# Interface changes in a minibinder against a PadR-family regulator

A tyrosine on a helix, with lysine and arginine side chains in the turns that follow, marks the site examined on a PadR-family DNA-binding transcriptional regulator from Bacillales. Every structure and binding outcome described here was computed, and none was measured.

Target sequence: MDKEMMKGNIDLILLSLVADRDLYGYEMTKKLKSLSDEAYNMSEGTLYPALKRMERKGWVTSYWSAPEGERRKKYYAITEEGGSELERKRKDWASLHDLLDKAGRAYDT

Starting binder, 64 residues: MSAEERALRSEEFREFRQDVLQEVQQEQGQGPSAEDLELLEALAAAAESGNDEEFLNAYKRYFQ

In silico complex, binder last:
């Protein structure tokens, strides 16, 4: 997996994960590794600063939750503004994909 | 250099560290458990020593 490409899409990736359900940081890395068939392992040194940046921008909020008998964990939930940002990022990504697909067809002919 | 090491040296990680330390100071008045207090002290010690790997490890224990 190209690391520079993934770095440019960290916010899209994380917003997509938390849009599905509220998650805590370790849970996000596990889910991303699983969804990518072990091809992408986001470092925790990348993950946690990105979560704080997105919280600062108002795209996610955080709260503490502790299942019985477990240490409390900080969960992240997408906000309405975060949902709007996710939709915009998805449209931009789809536009890029369409552009690349069209350029590839010209090359293959 | 590993992806983890590269992330720890970034300007964004420096900003993250400062944000965490500010948040920790705000939260200390909420009566944390003895374990939580120990982890908060570990965060402060790692920040003072400049050991970014220890800071991330302490943060993970506190927030996971």

Each candidate was made from, and compared with, the best design at that point, called the parent. All changes were in the binder.

## Q64E

With Q64E, predicted affinity was far higher than for the starting design, which could not be placed reliably on the target. The new C-terminal glutamate lay against target Y24, G25 and Y48. It hydrogen-bonded to Y48 and to the backbone of G25 and Y26, while its own backbone bonded to target K73. G25 and Y26 begin a helix, where exposed amide groups suit a carboxylate, and this probably explained the gain. The candidate became the parent.

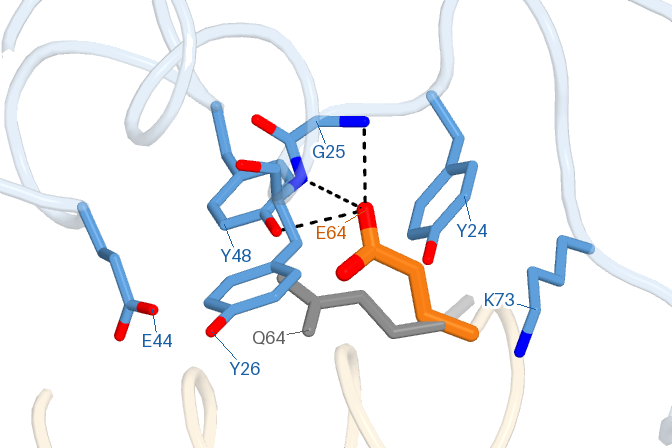
Q64E beside target Y24, G25, Y26, E44, Y48 and K73, with the old side chain in gray, the new one in orange and target residues in blue. Each close-up shows one of several predicted models, with close polar atoms joined by dashes; only those that persist from model to model count as bonds in the text.

## D36N, K60R, F63N and E64Q

Together, D36N, K60R, F63N and E64Q greatly reduced modelled target engagement. No dependable complex emerged. In the parent, binder D36 had formed salt bridges with target R71 and R72, binder K60 had paired with target E44, and binder F63 had rested against target W64 and K74. Reverting position 64 was a likely cause, although the other changes could have contributed.

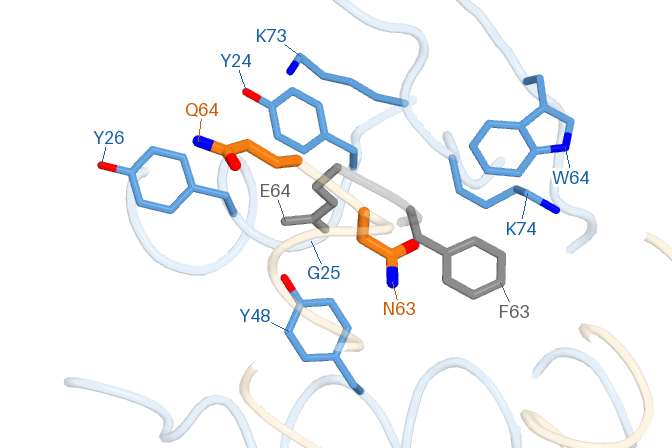
E64Q and F63N, superimposed on the parent's pose, with target Y24, G25, Y26, Y48, W64, K73 and K74.

## E4L and A44K

The binder bearing E4L and A44K was predicted to hold the target better than the parent did. Neither position made a persistent target contact before or after, although binder V20 gained one with target K52. The benefit may have been indirect and could not be assigned to either change. Both were carried forward.

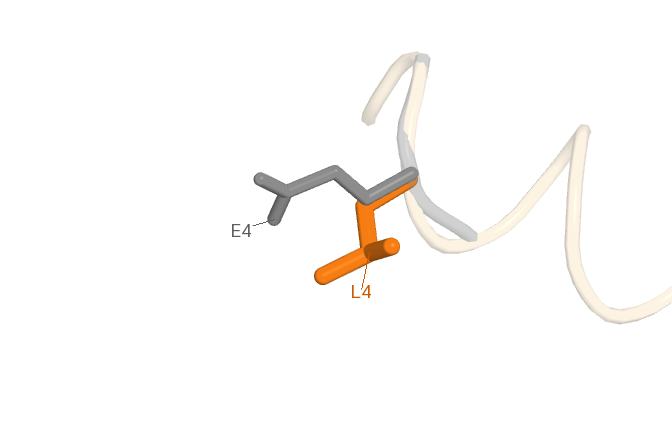
E4L, with no target residue near enough to be drawn.

## A3E, D19E, E27A and F63Y

Next to the parent, the candidate with A3E, D19E, E27A and F63Y bound better in the prediction. Binder position 3, previously without a stable contact, now hydrogen-bonded to target T46 and the S43 backbone. Binder E19 kept the aspartate's contact with target K52 and its salt bridge to R56, whereas E27A removed a hydrogen bond to target W64. Binder Y63, like the phenylalanine, lay against target W64 and K74 and bonded backbone to backbone with K74.

Elsewhere, binder L4 met target S43, and binder A7 and F13 met target G45. A like-charge approach between binder E5 and target E4 disappeared, as did the contacts of binder E15 with target R56 and binder V20 with target K52. Better seating of the first helix may have helped, but no change was isolated. This candidate became the parent.

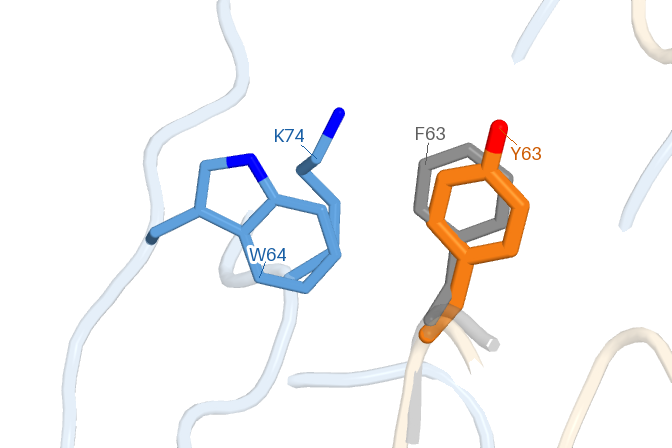
F63Y with target W64 and K74.

## Y59F and E64F

In this binder, Y59F and E64F sharply reduced predicted binding. Position 59 touched target Y48 with either ring. Binder F64 still lay against target Y24, G25 and Y48 and also reached Y76, but it made none of the glutamate's hydrogen bonds. Binder L56 gained contact with Y48, and binder E3 lost its bond to target S43. Added nonpolar contact apparently could not replace the polar bonds at position 64, though Y59F may have shared in the loss.

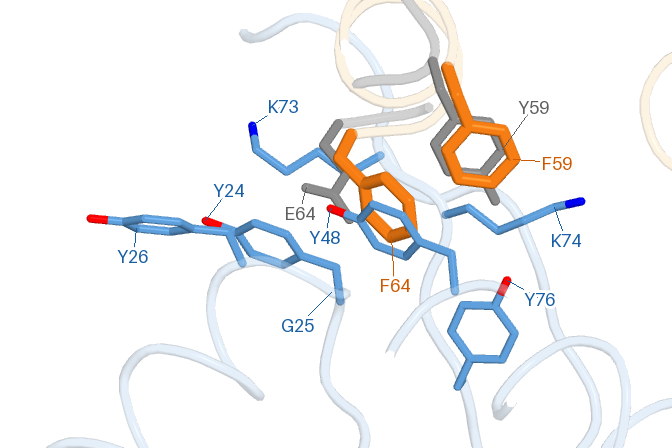
E64F and Y59F with target Y24, G25, Y26, Y48, K73, K74 and Y76.

## R17A and A34P

R17A and A34P were evaluated together, and computed binding was far weaker than the parent's. Neither position consistently touched the target in either design. Binder E3 and L4 lost their contacts around target S43, while binder E15 regained its salt bridge to target R56. These shifts did not clearly explain so large a loss. An effect on the binder's own fold was possible.

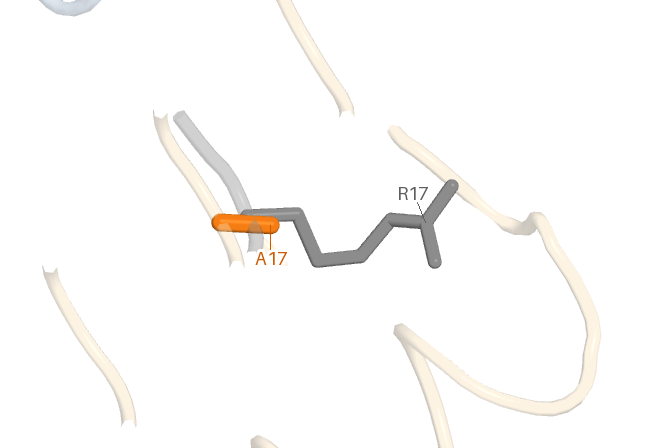
R17A, with no target residue within drawing range.

## Y63W

Predicted affinity for the Y63W candidate was lower than for the parent. Tryptophan preserved the contacts with target W64 and K74, including the backbone hydrogen bond. The neighbouring binder Y62, however, now bonded to target R72 through its backbone in place of its side chain. The larger ring may have slightly displaced the end of the helix.

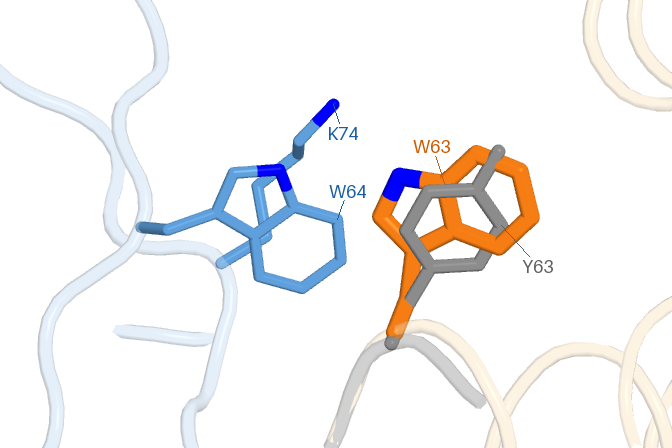
Y63W with target W64 and K74.

## L4E

L4E left modelled target engagement comparable to the parent's, and the parent was retained. Glutamate touched target S43 as leucine had, while binder E3 lost its hydrogen bonds to target S43 and T46. Neither the leucine nor those bonds appeared essential in this background.

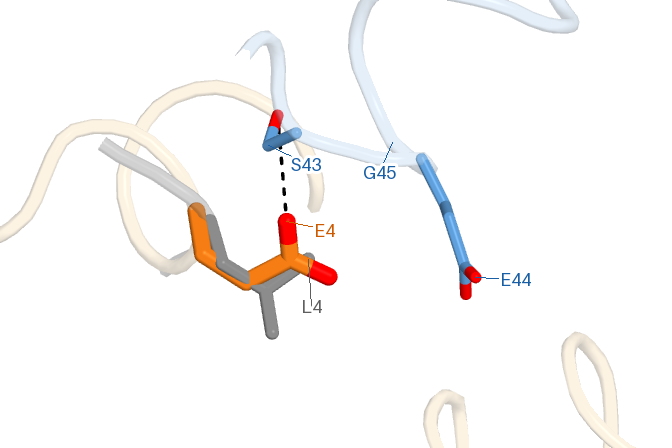
L4E with target S43, E44 and G45.

## Y62Q

The binder bearing Y62Q was predicted to hold the target far less well than the parent. Its placement on the target became uncertain. The tyrosine had rested against target W64, hydrogen-bonded to target R72 and bonded through its backbone to target R71. Glutamine can form hydrogen bonds but lacks a broad, rigid ring, so the tyrosine's shape and reach probably mattered.

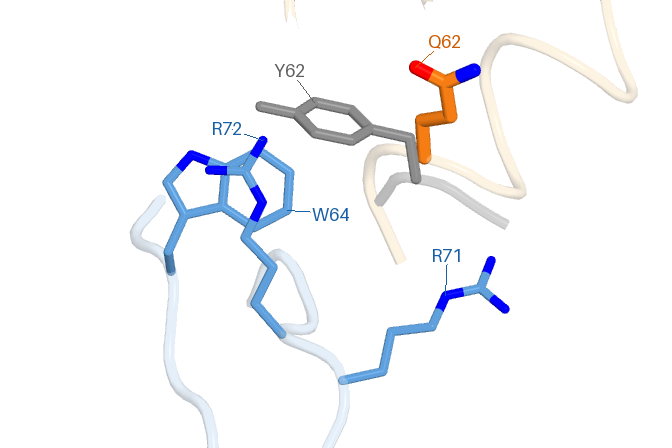
Y62Q with target W64, R71 and R72.

## L4R

Compared with the parent, the L4R candidate was expected to bind about equally well, and it was not adopted. Arginine kept the contact with target S43 and added a salt bridge to target E44, while binder E3 again lost its hydrogen bonds. Nonpolar, acidic and basic side chains thus fared alike at position 4, suggesting a tolerant edge of the interface.

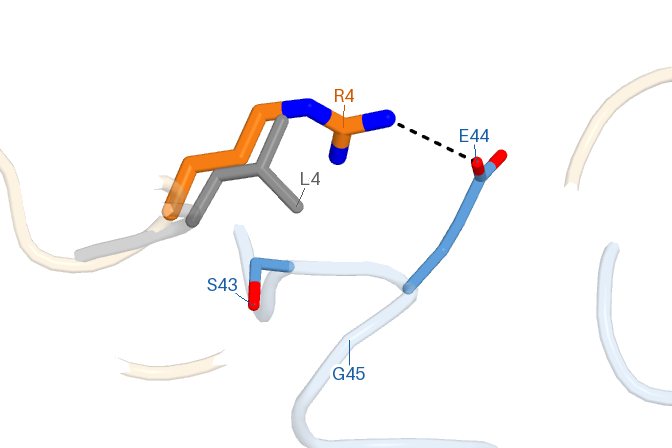
L4R with target S43, E44 and G45.

## D36L and K60T

D36L with K60T greatly reduced predicted binding. Binder D36 had formed salt bridges with target R71 and R72, whereas leucine only grazed R72. Threonine at position 60 still touched target Y48 but lost the lysine's contact and salt bridge with target E44. Backbone hydrogen bonds from the binder's C-terminal end to R71 and R72 also rearranged. Lost charge pairing was the likely cause, although the share of each change was unresolved.

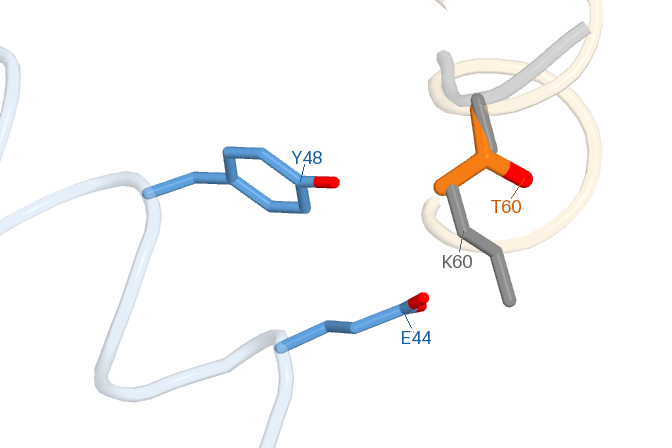
K60T with target E44 and Y48.

## A7S, E35R, D36L and E64N

When A7S, E35R, D36L and E64N were evaluated together, computed binding was far weaker than the parent's. Binder N64 still touched target Y24 and hydrogen-bonded to Y48, but the shorter, neutral side chain no longer bonded to the backbone of G25 and Y26. Its own backbone bond moved from target K73 to R71. D36L again removed the arginine salt bridges, and binder R35, like the glutamate before it, only brushed R71.

Binder S7 kept the contact with target G45, reached T46 and hydrogen-bonded to S43, while binder E3 lost its bonds there. The losses at positions 36 and 64 offered the most plausible explanation.

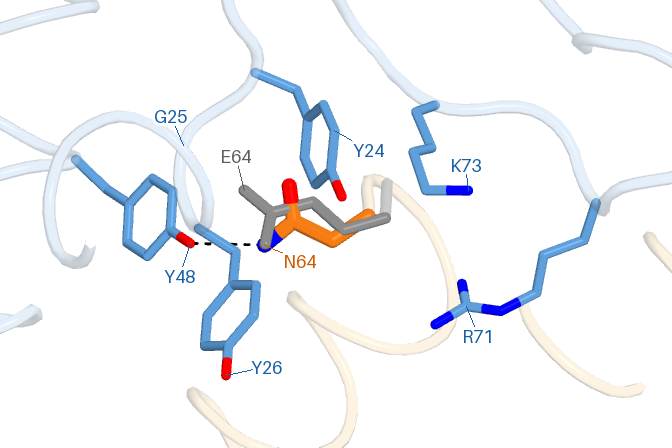
E64N with target Y24, G25, Y26, Y48, R71 and K73.

## R14Q, E41Q, L43I and Y63F

The candidate with R14Q, E41Q, L43I and Y63F had lower predicted affinity than the parent. Binder positions 14, 41 and 43 had no lasting target contact in either design, and F63 kept the tyrosine's interactions with target W64 and K74. Binder E3 and L4 lost their contacts around target S43, but the interface did not reveal which change was responsible.

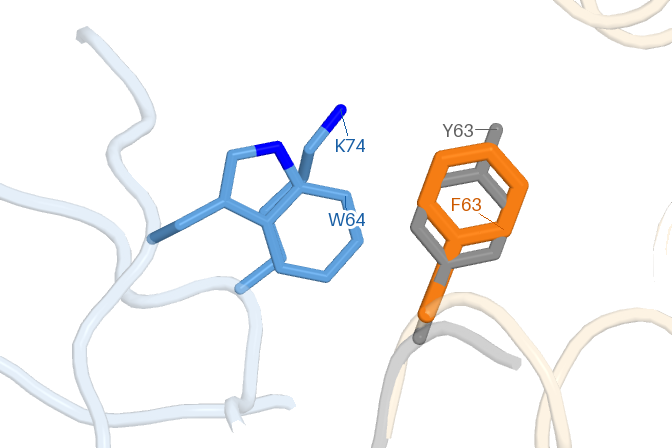
Y63F with target W64 and K74.

## E12N, F13D, F16Y and L39A

The combined effect of E12N, F13D, F16Y and L39A was a large drop in modelled target engagement. The prediction no longer settled on a bound arrangement. In the parent, binder E12 had touched target P49 and paired with R53, binder F13 had covered target G45, and binder F16 had lain across target Y48, P49 and K52. Binder L39 had only skimmed target R71. Making the aromatic face of the second helix more polar may have disrupted the interface, the fold or both.

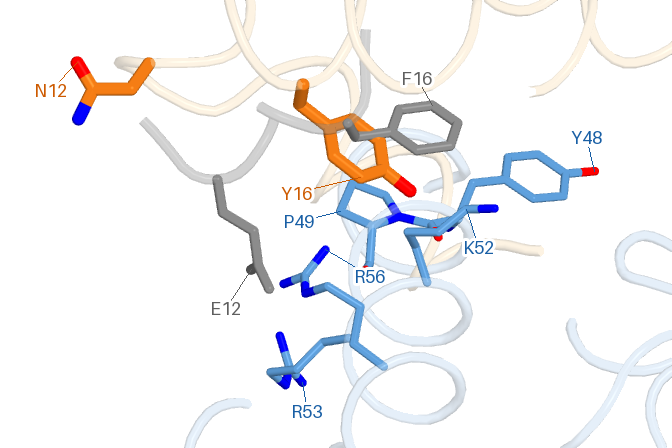
F16Y and E12N, superimposed on the parent's pose, with target Y48, P49, K52, R53 and R56.

## D52S and Y63F

The binder bearing D52S and Y63F was predicted to hold the target less well than the parent. Binder position 52 made no regular target contact with either side chain, and F63 again preserved the interactions with target W64 and K74. Binder L56 gained contact with target Y48, while binder E3 lost its hydrogen bonds. This second decline with Y63F was consistent with a preference for tyrosine, but neither candidate isolated that change.

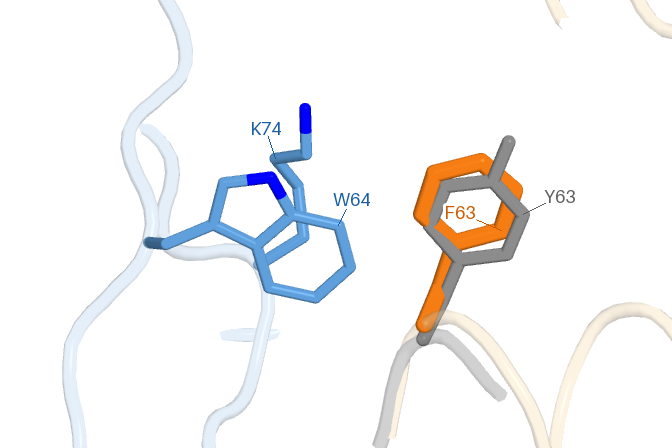
Y63F alongside target W64 and K74.

## R14Q

Next to the parent, the R14Q candidate bound worse in the prediction. Neither side chain engaged the target consistently. Binder P32 gained contact with target R72, and binder E3 lost its hydrogen bonds. That same loss had been tolerated with L4E and L4R, so the contacts did not explain the result. R14 may have supported the binder's structure, and its replacement could also have accounted for the earlier decline in which R14Q accompanied Y63F.

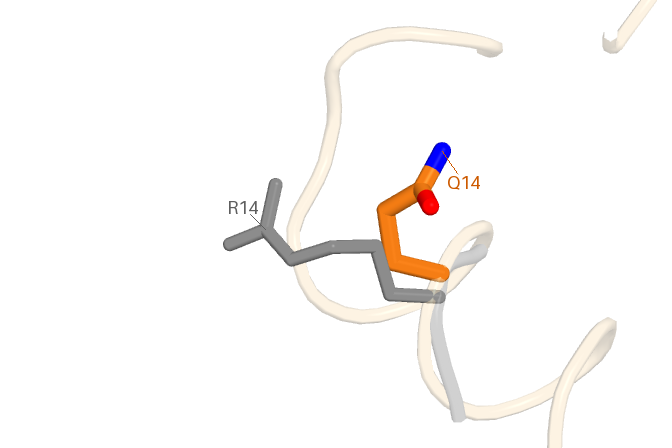
R14Q, with no target residue close enough to appear.

## The final design

The best design was the parent established by A3E, D19E, E27A and F63Y, which also carried Q64E, E4L and A44K. It was predicted to bind far better than the starting design, with a confidently modelled interface.

Final sequence: MSELERALRSEEFREFRQEVLQEVQQAQGQGPSAEDLELLEALKAAAESGNDEEFLNAYKRYYE

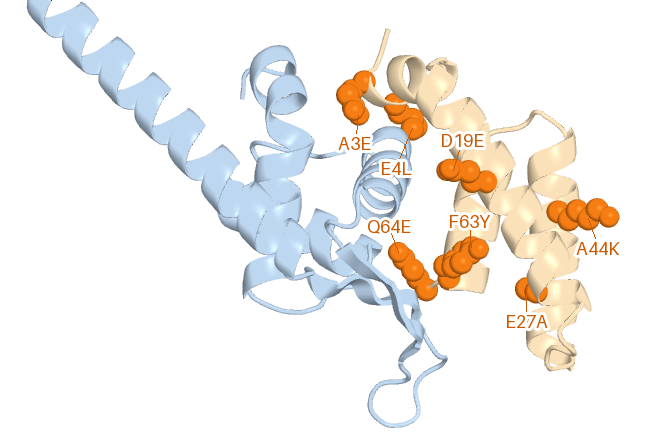
The final complex, with the target in pale blue, the binder in pale orange and side chains that differ from the start as orange spheres.

## What the predictions favored

Above all, the predictions favored glutamate at binder position 64, hydrogen-bonded to target Y48 and the backbone of G25 and Y26. Every design with glutamine, asparagine or phenylalanine there fared far worse. Beside it, they favored tyrosine at position 62, against target W64 and R72, and an aromatic ring at position 63, against target W64 and K74. At 63, tyrosine did better than tryptophan and possibly better than phenylalanine.

Grouped changes gave less direct support for an acid at binder position 36 facing target R71 and R72, lysine at 60 facing target E44, and an acid at 12 facing target R53. The same was true of phenylalanines at 13 and 16 over the target surface formed by G45, Y48 and P49. Binder E19 and E23 completed the modelled charge pairing with target R56 and K52, while position 4 accepted varied side chains.

The predictions argued against trading the terminal carboxylate for bulk, removing paired charges or stripping aromatic rings from the interface. They also favored keeping binder R14, showing that a residue with no lasting target contact was not necessarily free to change.